User: What surface does this antibody Fv cover on its target, a HigA family addiction module antidote protein from Acidobacteriota?

Target: MLFNPSHPGEVLKDYLGDMTVKEAARRLGVTRSNLSRILNGRAGISAAMSMRLAKAMPYTSPEFWLKMQLNYDLSKAQKSRQPKIKPFPARPHKELASASI

Starting design: VH: QVQLLESGGKLVKPGGSLRLSCAASGFTFSDYKMIWIRQAPGKGLEWISYIDPDGDRKIYADSLMGRFTISRDNAKNSLYLQMNSLRTEDTAVYYCARQSLSLILGYQLALRIDHWGQGTLVTVSS VL: DIVMTQSPLSLPVTPGEPASISCRSSQSLLLGGVFFGPEWYLQKPGQSPQLLIYLTSNRYSGVPDRFSGSGSGTDFTLKISRVEAEDAGVYYCMQSMLHPYTFGGGTKVEIK

A model of the two together, with the target as the first chain:
């Protein structure tokens, strides 16, 4: 994964081409405000939106959109200050897996 | 022990029709996207059609426009390909395949065609 | 459609020697900071294809570590560090970014 990925809304904007935000929102069954926030990087592509986008643009898939969103969200989270969290106490997963297998 | 078994391939004349079946076992069929892939004799692989788990979304390669129809019956764990207006160029081994999506290294979604049937031969000839 | 171009078409290899197979996509498989493939499949003589590598470099379960995948953008490579007799067959790359998914033309690996 690239360290500083573009927001997936930029890819969506490119794929919309000359279609207006108003017309795209109408065809997708969402508000213009909701779509505009995605296109401007102020909101993410949800699972529900990915399903709508894949239906509207069948050469894409829900996974196509969600992969880009996941990468963006994780990249941004990794750049933020992280709380200090200790690992949970060790479980005998190795012993149980060995005994089970 | 995922198993996919195609059937129905035979010799047909140009312009004819044929329905292929694929019987699935060893997994929850209704959870998976399913694919048809074909291979003409001595040639490479061609992805031809895909169907979502619930059958709602179907995608076809452009070369098949209107002639083939993918379907599934989740109660029977079966995938189908209805082929109409057959041409000699449709001569191929037809594979049924399962598409899976897995998460690797904690966050990467990876698409895989991880199980293929043995194939069924369709021959279109006068 | 994204065109996948493989080279060479045929690759005779002496057992124990390395092999390298090239695959080029007509457009980048890196989009939005994400890799979308390719996948690599092997079709041994008389068999259906089997998955070797997915998402450019990840070996599928049971695939020996002599197989490795690499590349980015439009240029991808499958390497076999030491070819064995059982590796004979036709190798295909596939892009899984946009429908229709498309395969390369194949590379036939023959053991000399």
């Amino acid at each position: 994964m690239l360290f500083n990925p573009s927001h997936p809304g930029e890819v969506l904007k490119d794929y919309l081409g000359d279609m207006t935000v108003k017309e795209a929102a109408r065809r997708l069954g969402v508000t213009r405000s909701n779509l505009s926030r995605i296109l401007n990087g102020r909101a993410g592509i949800s699972a529900a939106m990915s399903m709508r986008l894949a239906k509207a643009m069948p050469y894409t898939s829900p996974e196509f959109w969600l992969k880009m969103q996941l990468n963006y969200d994780l990249s941004k989270a990794q750049k933020s200050r992280q709380p200090k969290i200790k690992p949970f106490p060790a479980r005998p997963h190795k012993e149980l897996a060995s005994a089970s297998i | 022990q995922v198993q996919l078994l195609e059937s129905g391939g035979k010799l047909v004349k140009p312009g004819g029709s044929l329905r292929l079946s694929c019987a699935a076992s060893g997994f929850t069929f209704s959870d998976y996207k399913m694919i048809w892939i074909r291979q003409a004799p001595g040639k490479g692989l061609e992805w031809i059609s895909y169907i979502d788990p619930d059958g709602d979304r179907k995608i076809y390669a452009d070369s098949l426009m209107g002639r083939f129809t993918i379907s599934r019956d989740n109660a029977k764990n079966s995938l189908y390909l209805q082929m109409n207006s057959l041409r000699t160029e449709d001569t191929a081994v037809y594979y049924c395949a399962r598409q899976s999506l897995s998460l690797i290294l904690g966050y990467q979604l990876a698409l895989r065609i991880d199980h293929w049937g043995q194939g069924t031969l369709v021959t279109v000839s006068s | 459609d994204i065109v996948m171009t493989q080279s060479p078409l045929s690759l005779p290899v002496t057992p124990g020697e390395p092999a390298s197979i090239s695959c080029r996509s007509s457009q980048s498989l890196l989009l939005g900071g994400v890799f979308f493939g390719p996948e690599w499949y092997l079709q041994k003589p008389g068999q259906s294809p089997q998955l070797l590598i997915y998402l450019t470099s990840n070996r599928y379960s049971g695939v020996p570590d002599r197989f490795s995948g690499s590349g980015s953008g439009t240029d991808f490579t499958l390497k076999i560090s030491r070819v064995e007799a059982e590796d004979a067959g036709v190798y295909y790359c596939m892009q899984s970014m946009l429908h229709p998914y498309t395969f390369g033309g194949g590379t036939k690996v023959e053991i000399k």

Reply: It mainly covers a helical face from Glu63 to Leu74, the preceding loop around Tyr59, and the N-terminus. All structures here are computer models, and binding effects are predicted from them, not measured. Binder residues carry H: or L: for the heavy or light chain, target residues have no prefix, and numbering is sequential along each chain. Each trial mutates the template, the best design so far.

User: The first trial pairs L:Leu31Val with L:Val34Trp. The leucine touches Val11, Phe64 and Met68; the valine touches Lys67, Met68 and Asn71. Would this variant lose grip?

Reply: Yes, its predicted grip loosens. No reliable pose emerges, so crowding by tryptophan is only a guess.

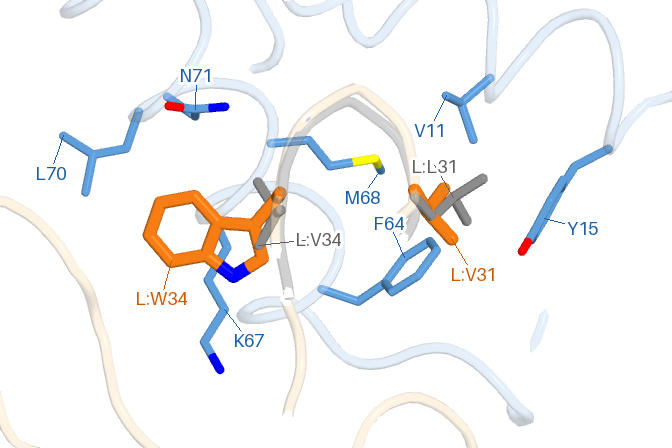
L:Leu31Val and L:Val34Trp near Val11, Phe64 and Met68, with old side chains gray, new ones orange and target residues blue. Only one of the repeated predictions is pictured each time, with dashes for its possible hydrogen bonds; only those that persist from model to model count as bonds in the text.

User: H:Gln108Val and L:Phe36Leu replace a glutamine grazing Met1 and a ring against Phe64, Lys67 and Met68. True or false: variant and template bind about equally?

Reply: False; the variant is predicted to bind worse. Its placement is uncertain, but leucine may cover the helix less fully than a ring.

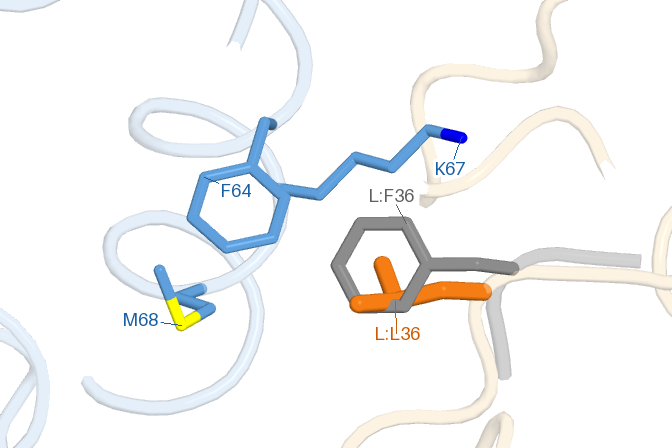
L:Phe36Leu beside Phe64, Lys67 and Met68.

User: H:Gln108Phe changes that glutamine again, while L:Gly33Leu replaces a glycine whose backbone hydrogen-bonds to Leu2 and Asn71. Stronger or weaker?

Reply: Weaker, by prediction, with no dependable pose. The loop may need glycine's flexibility, though neither mutation is tested alone.

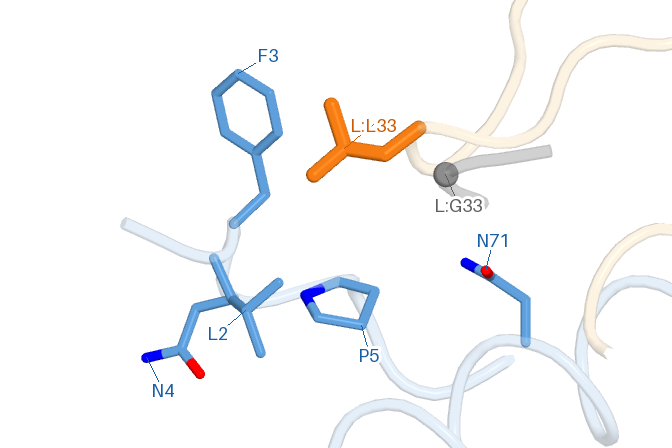
L:Gly33Leu near Leu2, Phe3 and Asn71.

User: Take L:Leu31Pro, L:Phe35Gln and L:His99Phe. The leucine meets Val11, Phe64 and Met68, the phenylalanine brushes Met1, and the histidine rests on Tyr59, hydrogen-bonding to the Pro58 and Tyr59 backbones. How is binding affected?

Reply: Positively, in the prediction, and this becomes the template. L:Pro31 touches Phe64, the L:Gln35 backbone bonds to Lys67, and L:Phe99 keeps the Tyr59 contacts but not the Pro58 bond. L:Gly32 gains a backbone bond with Ser6, and H:Leu109 reaches Leu70. Proline may favorably stiffen its loop, but the mutations' effects cannot be separated.

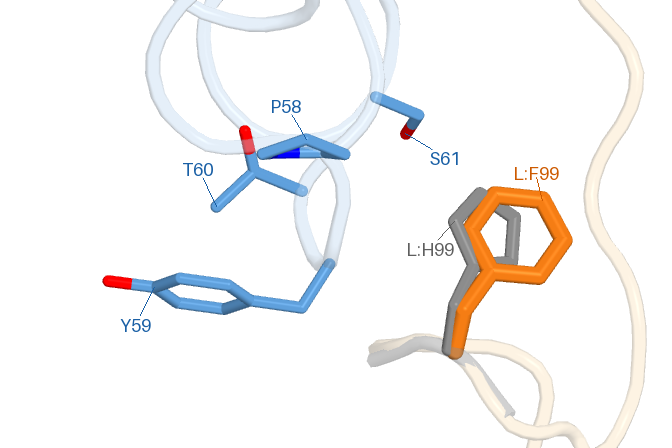
L:His99Phe beside Pro58 and Tyr59.

User: L:Leu30 now lacks steady contact, while L:Val34 still meets Lys67, Met68 and Asn71. Is L:Leu30Phe with L:Val34Lys harmful or helpful?

Reply: Very harmful, the prediction suggests. No trustworthy pose results; a lysine near Lys67 could suffer charge repulsion.

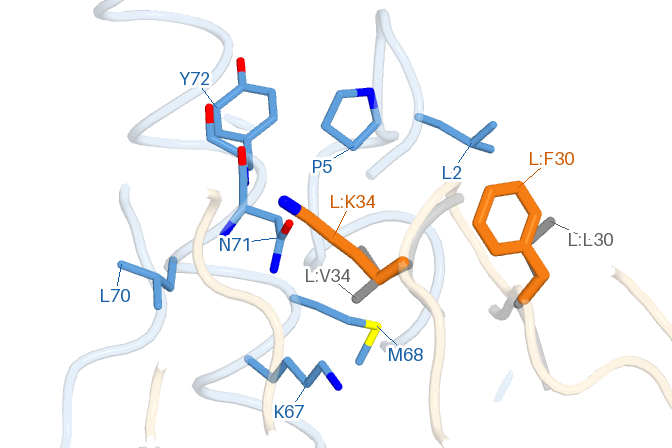
L:Leu30Phe and L:Val34Lys overlaid on the template's pose, near Leu2, Lys67 and Asn71.

User: L:Leu30Ser changes the same leucine, and L:Leu98Arg replaces one nestled against Tyr59, Thr60 and Phe64. Gain, loss or neutral?

Reply: A predicted loss. Serine makes no steady contact, arginine keeps only Tyr59, and H:Leu101 leaves Glu63. This aromatic patch probably prefers a nonpolar partner.

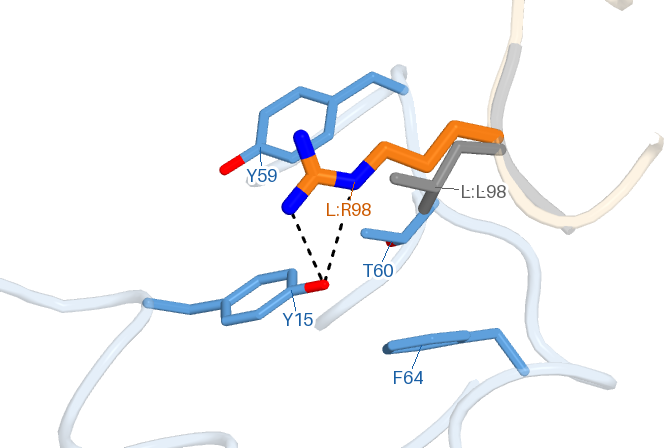
L:Leu98Arg among Tyr15, Tyr59, Thr60 and Phe64.

User: L:Val34Arg replaces the valine on Lys67, Met68 and Asn71, and L:Phe99His reverts the ring on Tyr59. Would the grip loosen?

Reply: Yes, the computed grip loosens greatly. The pose is unresolved, but positive charge beside Lys67 is again a suspect.

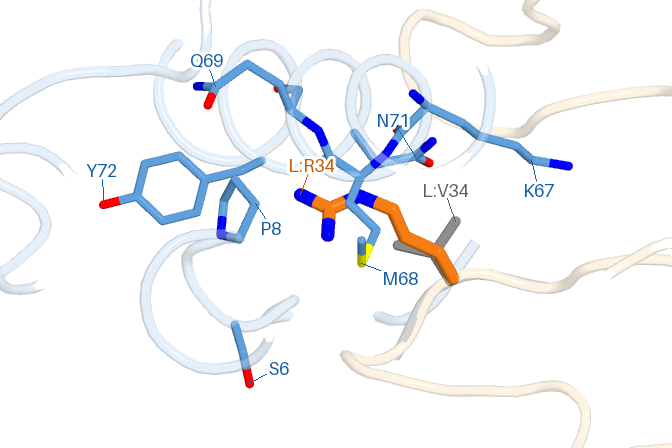
L:Val34Arg overlaid on the template's pose, near Lys67, Met68 and Asn71.

User: H:Leu111 lies against Glu63, and L:Phe36 against Phe64, Lys67 and Met68. True or false: H:Leu111Asn with L:Phe36Tyr binds about as well as the template?

Reply: True, about equally in the prediction, so the template stays. Tyrosine keeps the packing and hydrogen-bonds to the Phe64 backbone, while asparagine leaves Glu63 and L:Gly32 loses Ser6. These changes may cancel.

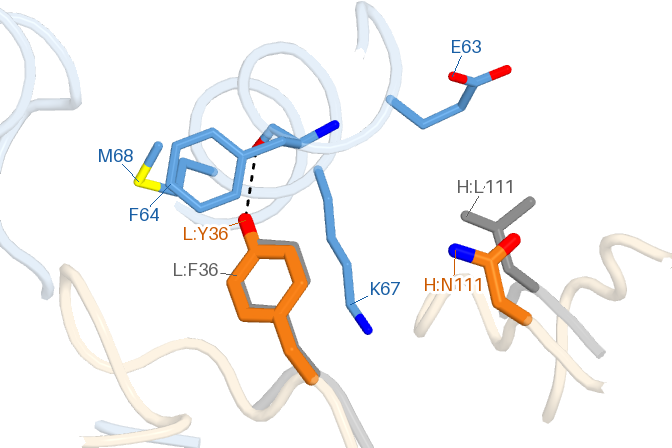
L:Phe36Tyr and H:Leu111Asn beside Glu63, Phe64, Lys67 and Met68.

User: H:Asp52Asn and H:Arg112Tyr replace residues with no steady target contact. Is binding stronger or weaker?

Reply: Stronger, as modelled, and both join the template. Neither new residue holds the target. L:Pro31 gains contact with Met68, but the contacts do not really explain the improvement.

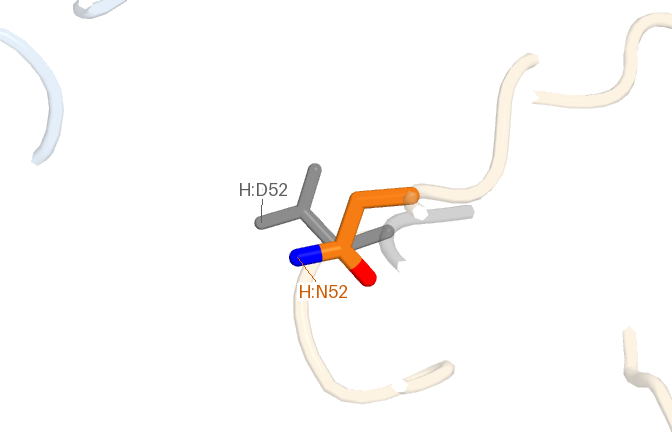
H:Asp52Asn, with no target residue close enough to draw.

User: H:Arg57 hydrogen-bonds to the Pro58 and Thr60 backbones, H:Leu111 meets Glu63, and L:Phe36 covers Phe64, Lys67 and Met68. How do H:Arg57Phe, H:Leu111Ser and L:Phe36Glu together affect binding?

Reply: Very negatively, by prediction. The binder shifts, with phenylalanine and serine only skimming the target. Glutamate forms a salt bridge with Lys67, but H:Leu109 and L:Gln35 lose their backbone bonds to that lysine. The charge pair seemingly cannot repay the lost packing and hydrogen bonds.

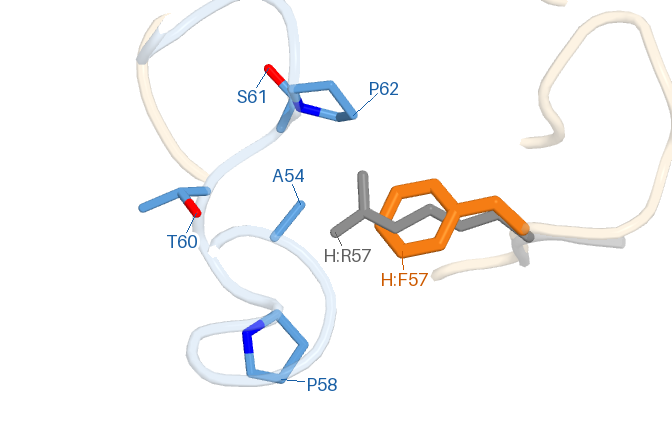
H:Arg57Phe near Ala54, Pro58 and Thr60.

User: H:Arg57Leu replaces that same backbone-binding arginine, and H:Leu101Arg a leucine currently without steady contact. Harmful or helpful?

Reply: Harmful, the model suggests. Neither newcomer engages the target, and L:Pro31 loses Met68. Leucine's side chain cannot donate hydrogen bonds to backbone carbonyls, which plausibly contributes.

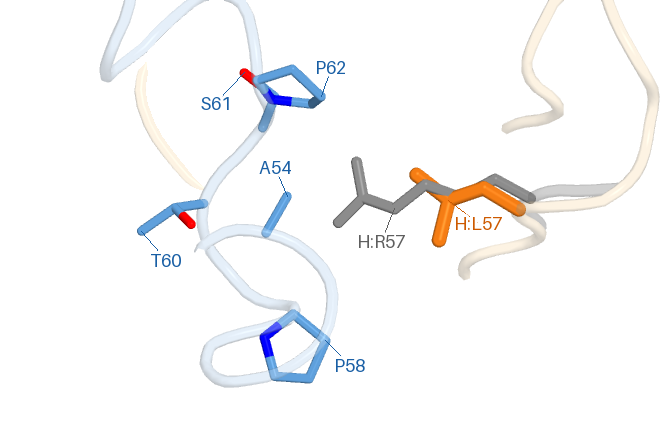
H:Arg57Leu near Ala54, Pro58 and Thr60.

User: H:Tyr107 touches Leu74 and bonds through its backbone to Asn71; L:Val34 sits on Lys67, Met68 and Asn71. Label H:Tyr107Lys with L:Val34Tyr as gain, loss or neutral.

Reply: A computed loss. Lysine keeps Leu74, and the new tyrosine spreads across Leu2, Pro5, Met68, Asn71 and Tyr72, bonding to the Ser6 backbone. However, L:Pro31 loses Phe64 and Met68, so the bulk may lever its loop off the helix.

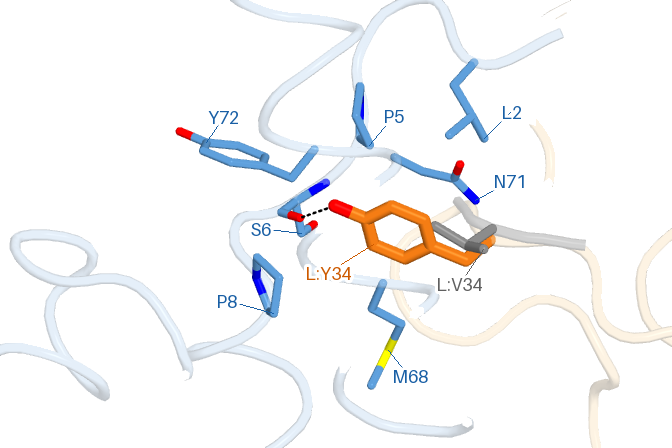
L:Val34Tyr among Leu2, Pro5, Ser6, Met68 and Asn71.

User: Consider H:Arg57Ser, L:Pro31Arg and L:Gly33Asn. The arginine holds Pro58 and Thr60, the proline meets Phe64 and Met68, and the glycine grazes Phe3. Would this variant lose grip?

Reply: Yes, its predicted grip loosens sharply, leaving no credible pose. Lost hydrogen bonds and a charge against hydrophobic residues are possible causes.

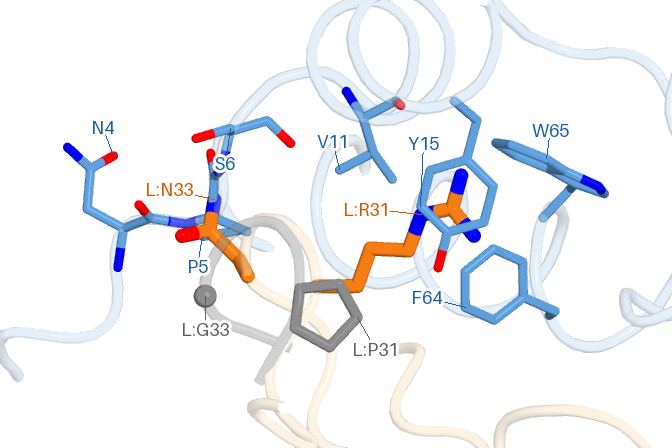
L:Pro31Arg and L:Gly33Asn overlaid on the template's pose, near Ser6, Val11 and Phe64.

User: H:Gln108 brushes Phe3 and Asn71, L:Val34 meets Lys67, Met68 and Asn71, and L:Leu98 meets Tyr59, Thr60 and Phe64. True or false: combining H:Gln108His, L:Val34Asp and L:Leu98Met leaves binding about equal?

Reply: False; predicted binding is worse. Histidine only grazes the target, aspartate hydrogen-bonds to Asn71 but leaves Lys67, and methionine trades Thr60 for Tyr15. L:Pro31 also loses Met68. Perhaps the L:Val34 site suits neither charge.

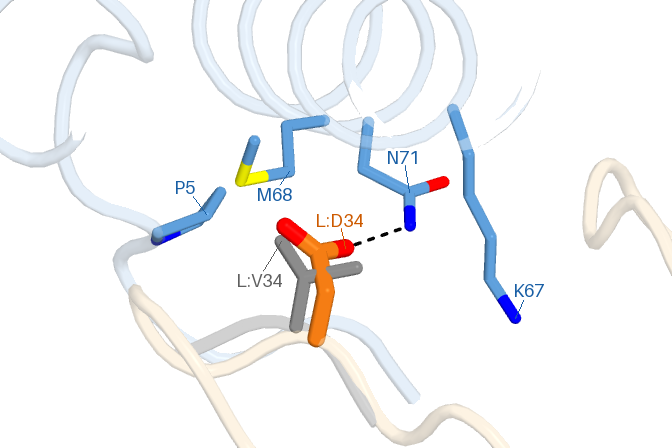
L:Val34Asp beside Lys67, Met68 and Asn71.

User: H:Leu105Asn replaces a leucine without steady contact, and H:Gln108Asp the glutamine brushing Phe3 and Asn71. Stronger or weaker?

Reply: Stronger, by prediction, and the template takes both. H:Asp108 forms a salt bridge with Lys67 and a hydrogen bond to Asn71, while H:Asn105 makes no lasting contact. Aspartate's complementary charge is a plausible reason, though it is not tested alone.

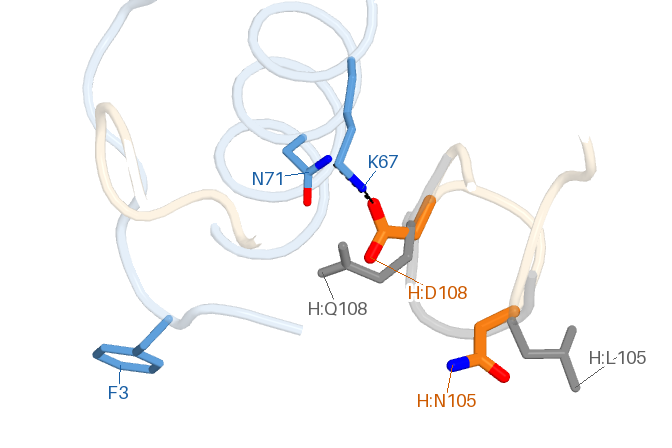
H:Gln108Asp and H:Leu105Asn with Phe3, Lys67 and Asn71.

User: H:Leu101 now touches Glu63, L:Phe99 holds Tyr59, and H:Tyr107 lies on Met1, Asn71 and Leu74, bonding to the Met1 backbone. How is binding affected by H:Leu101Ile, H:Tyr107Thr and L:Phe99Gln?

Reply: Very negatively, in the model. The binder repositions: isoleucine meets Tyr59, threonine skims the helix, and glutamine's backbone bonds to Asp14. H:Arg57 loses its Pro58 bond and H:Asp108 its Asn71 bond. The removed rings may help anchor the pose.

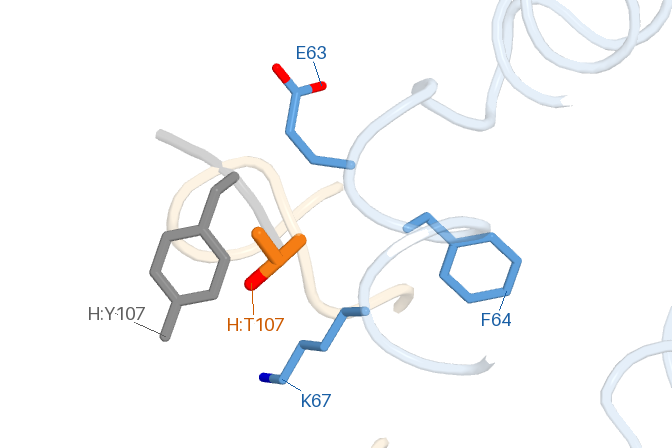
H:Tyr107Thr near Glu63, Phe64 and Lys67, with the template overlaid on the variant's pose.

User: Pair H:Tyr107Thr, replacing that ring on Met1, Asn71 and Leu74, with L:Pro31Leu, replacing the proline on Phe64 and Met68. Harmful or helpful?

Reply: Very harmful, according to the prediction. Threonine keeps only Leu74. Leucine adds Val11, but L:Gly32 swaps Ser6 for Asn71, and H:Asp108 loses its salt bridge and hydrogen bond. The mutations may disturb their loop neighbors.

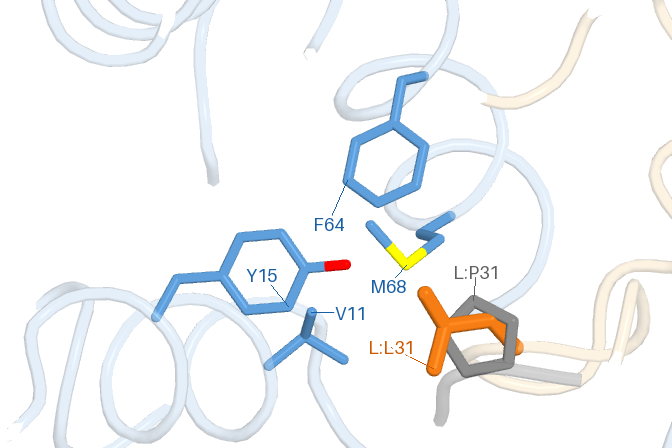
L:Pro31Leu among Val11, Tyr15, Phe64 and Met68.

User: Which design is best overall?

Reply: The template carrying H:Asp52Asn, H:Leu105Asn, H:Gln108Asp, H:Arg112Tyr, L:Leu31Pro, L:Phe35Gln and L:His99Phe. It is predicted to bind far better than the start, with moderate confidence in its modelled interface.

Final design: VH: QVQLLESGGKLVKPGGSLRLSCAASGFTFSDYKMIWIRQAPGKGLEWISYINPDGDRKIYADSLMGRFTISRDNAKNSLYLQMNSLRTEDTAVYYCARQSLSLINGYDLALYIDHWGQGTLVTVSS VL: DIVMTQSPLSLPVTPGEPASISCRSSQSLLPGGVQFGPEWYLQKPGQSPQLLIYLTSNRYSGVPDRFSGSGSGTDFTLKISRVEAEDAGVYYCMQSMLFPYTFGGGTKVEIK

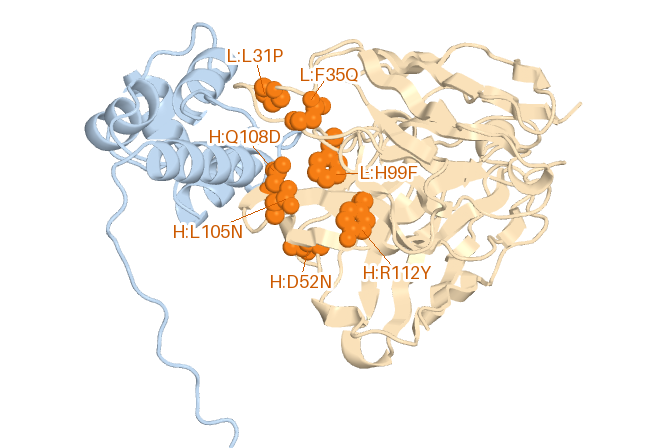
The final complex, with the target pale blue, the binder pale orange and mutated side chains as orange spheres.

User: What does this target want from a binder?

Reply: The predictions favor hydrophobic cover over Tyr59, Phe64 and Met68: compact L:Pro31 and L:Val34, nonpolar L:Leu98, and rings at L:Phe99 and L:Phe36, where tyrosine also seems tolerated. Around that patch, they favor H:Tyr107 against Met1 and Leu74, H:Arg57 donating hydrogen bonds to the target's loop, and complementary charges, H:Lys33 for Glu63 and H:Asp108 for Lys67.

They disfavor charge or bulk at L:Val34, charges on the hydrophobic patch, side chains at L:Gly33, and removing the rings or H:Arg57. Since every trial combines mutations, each single-position preference remains an inference.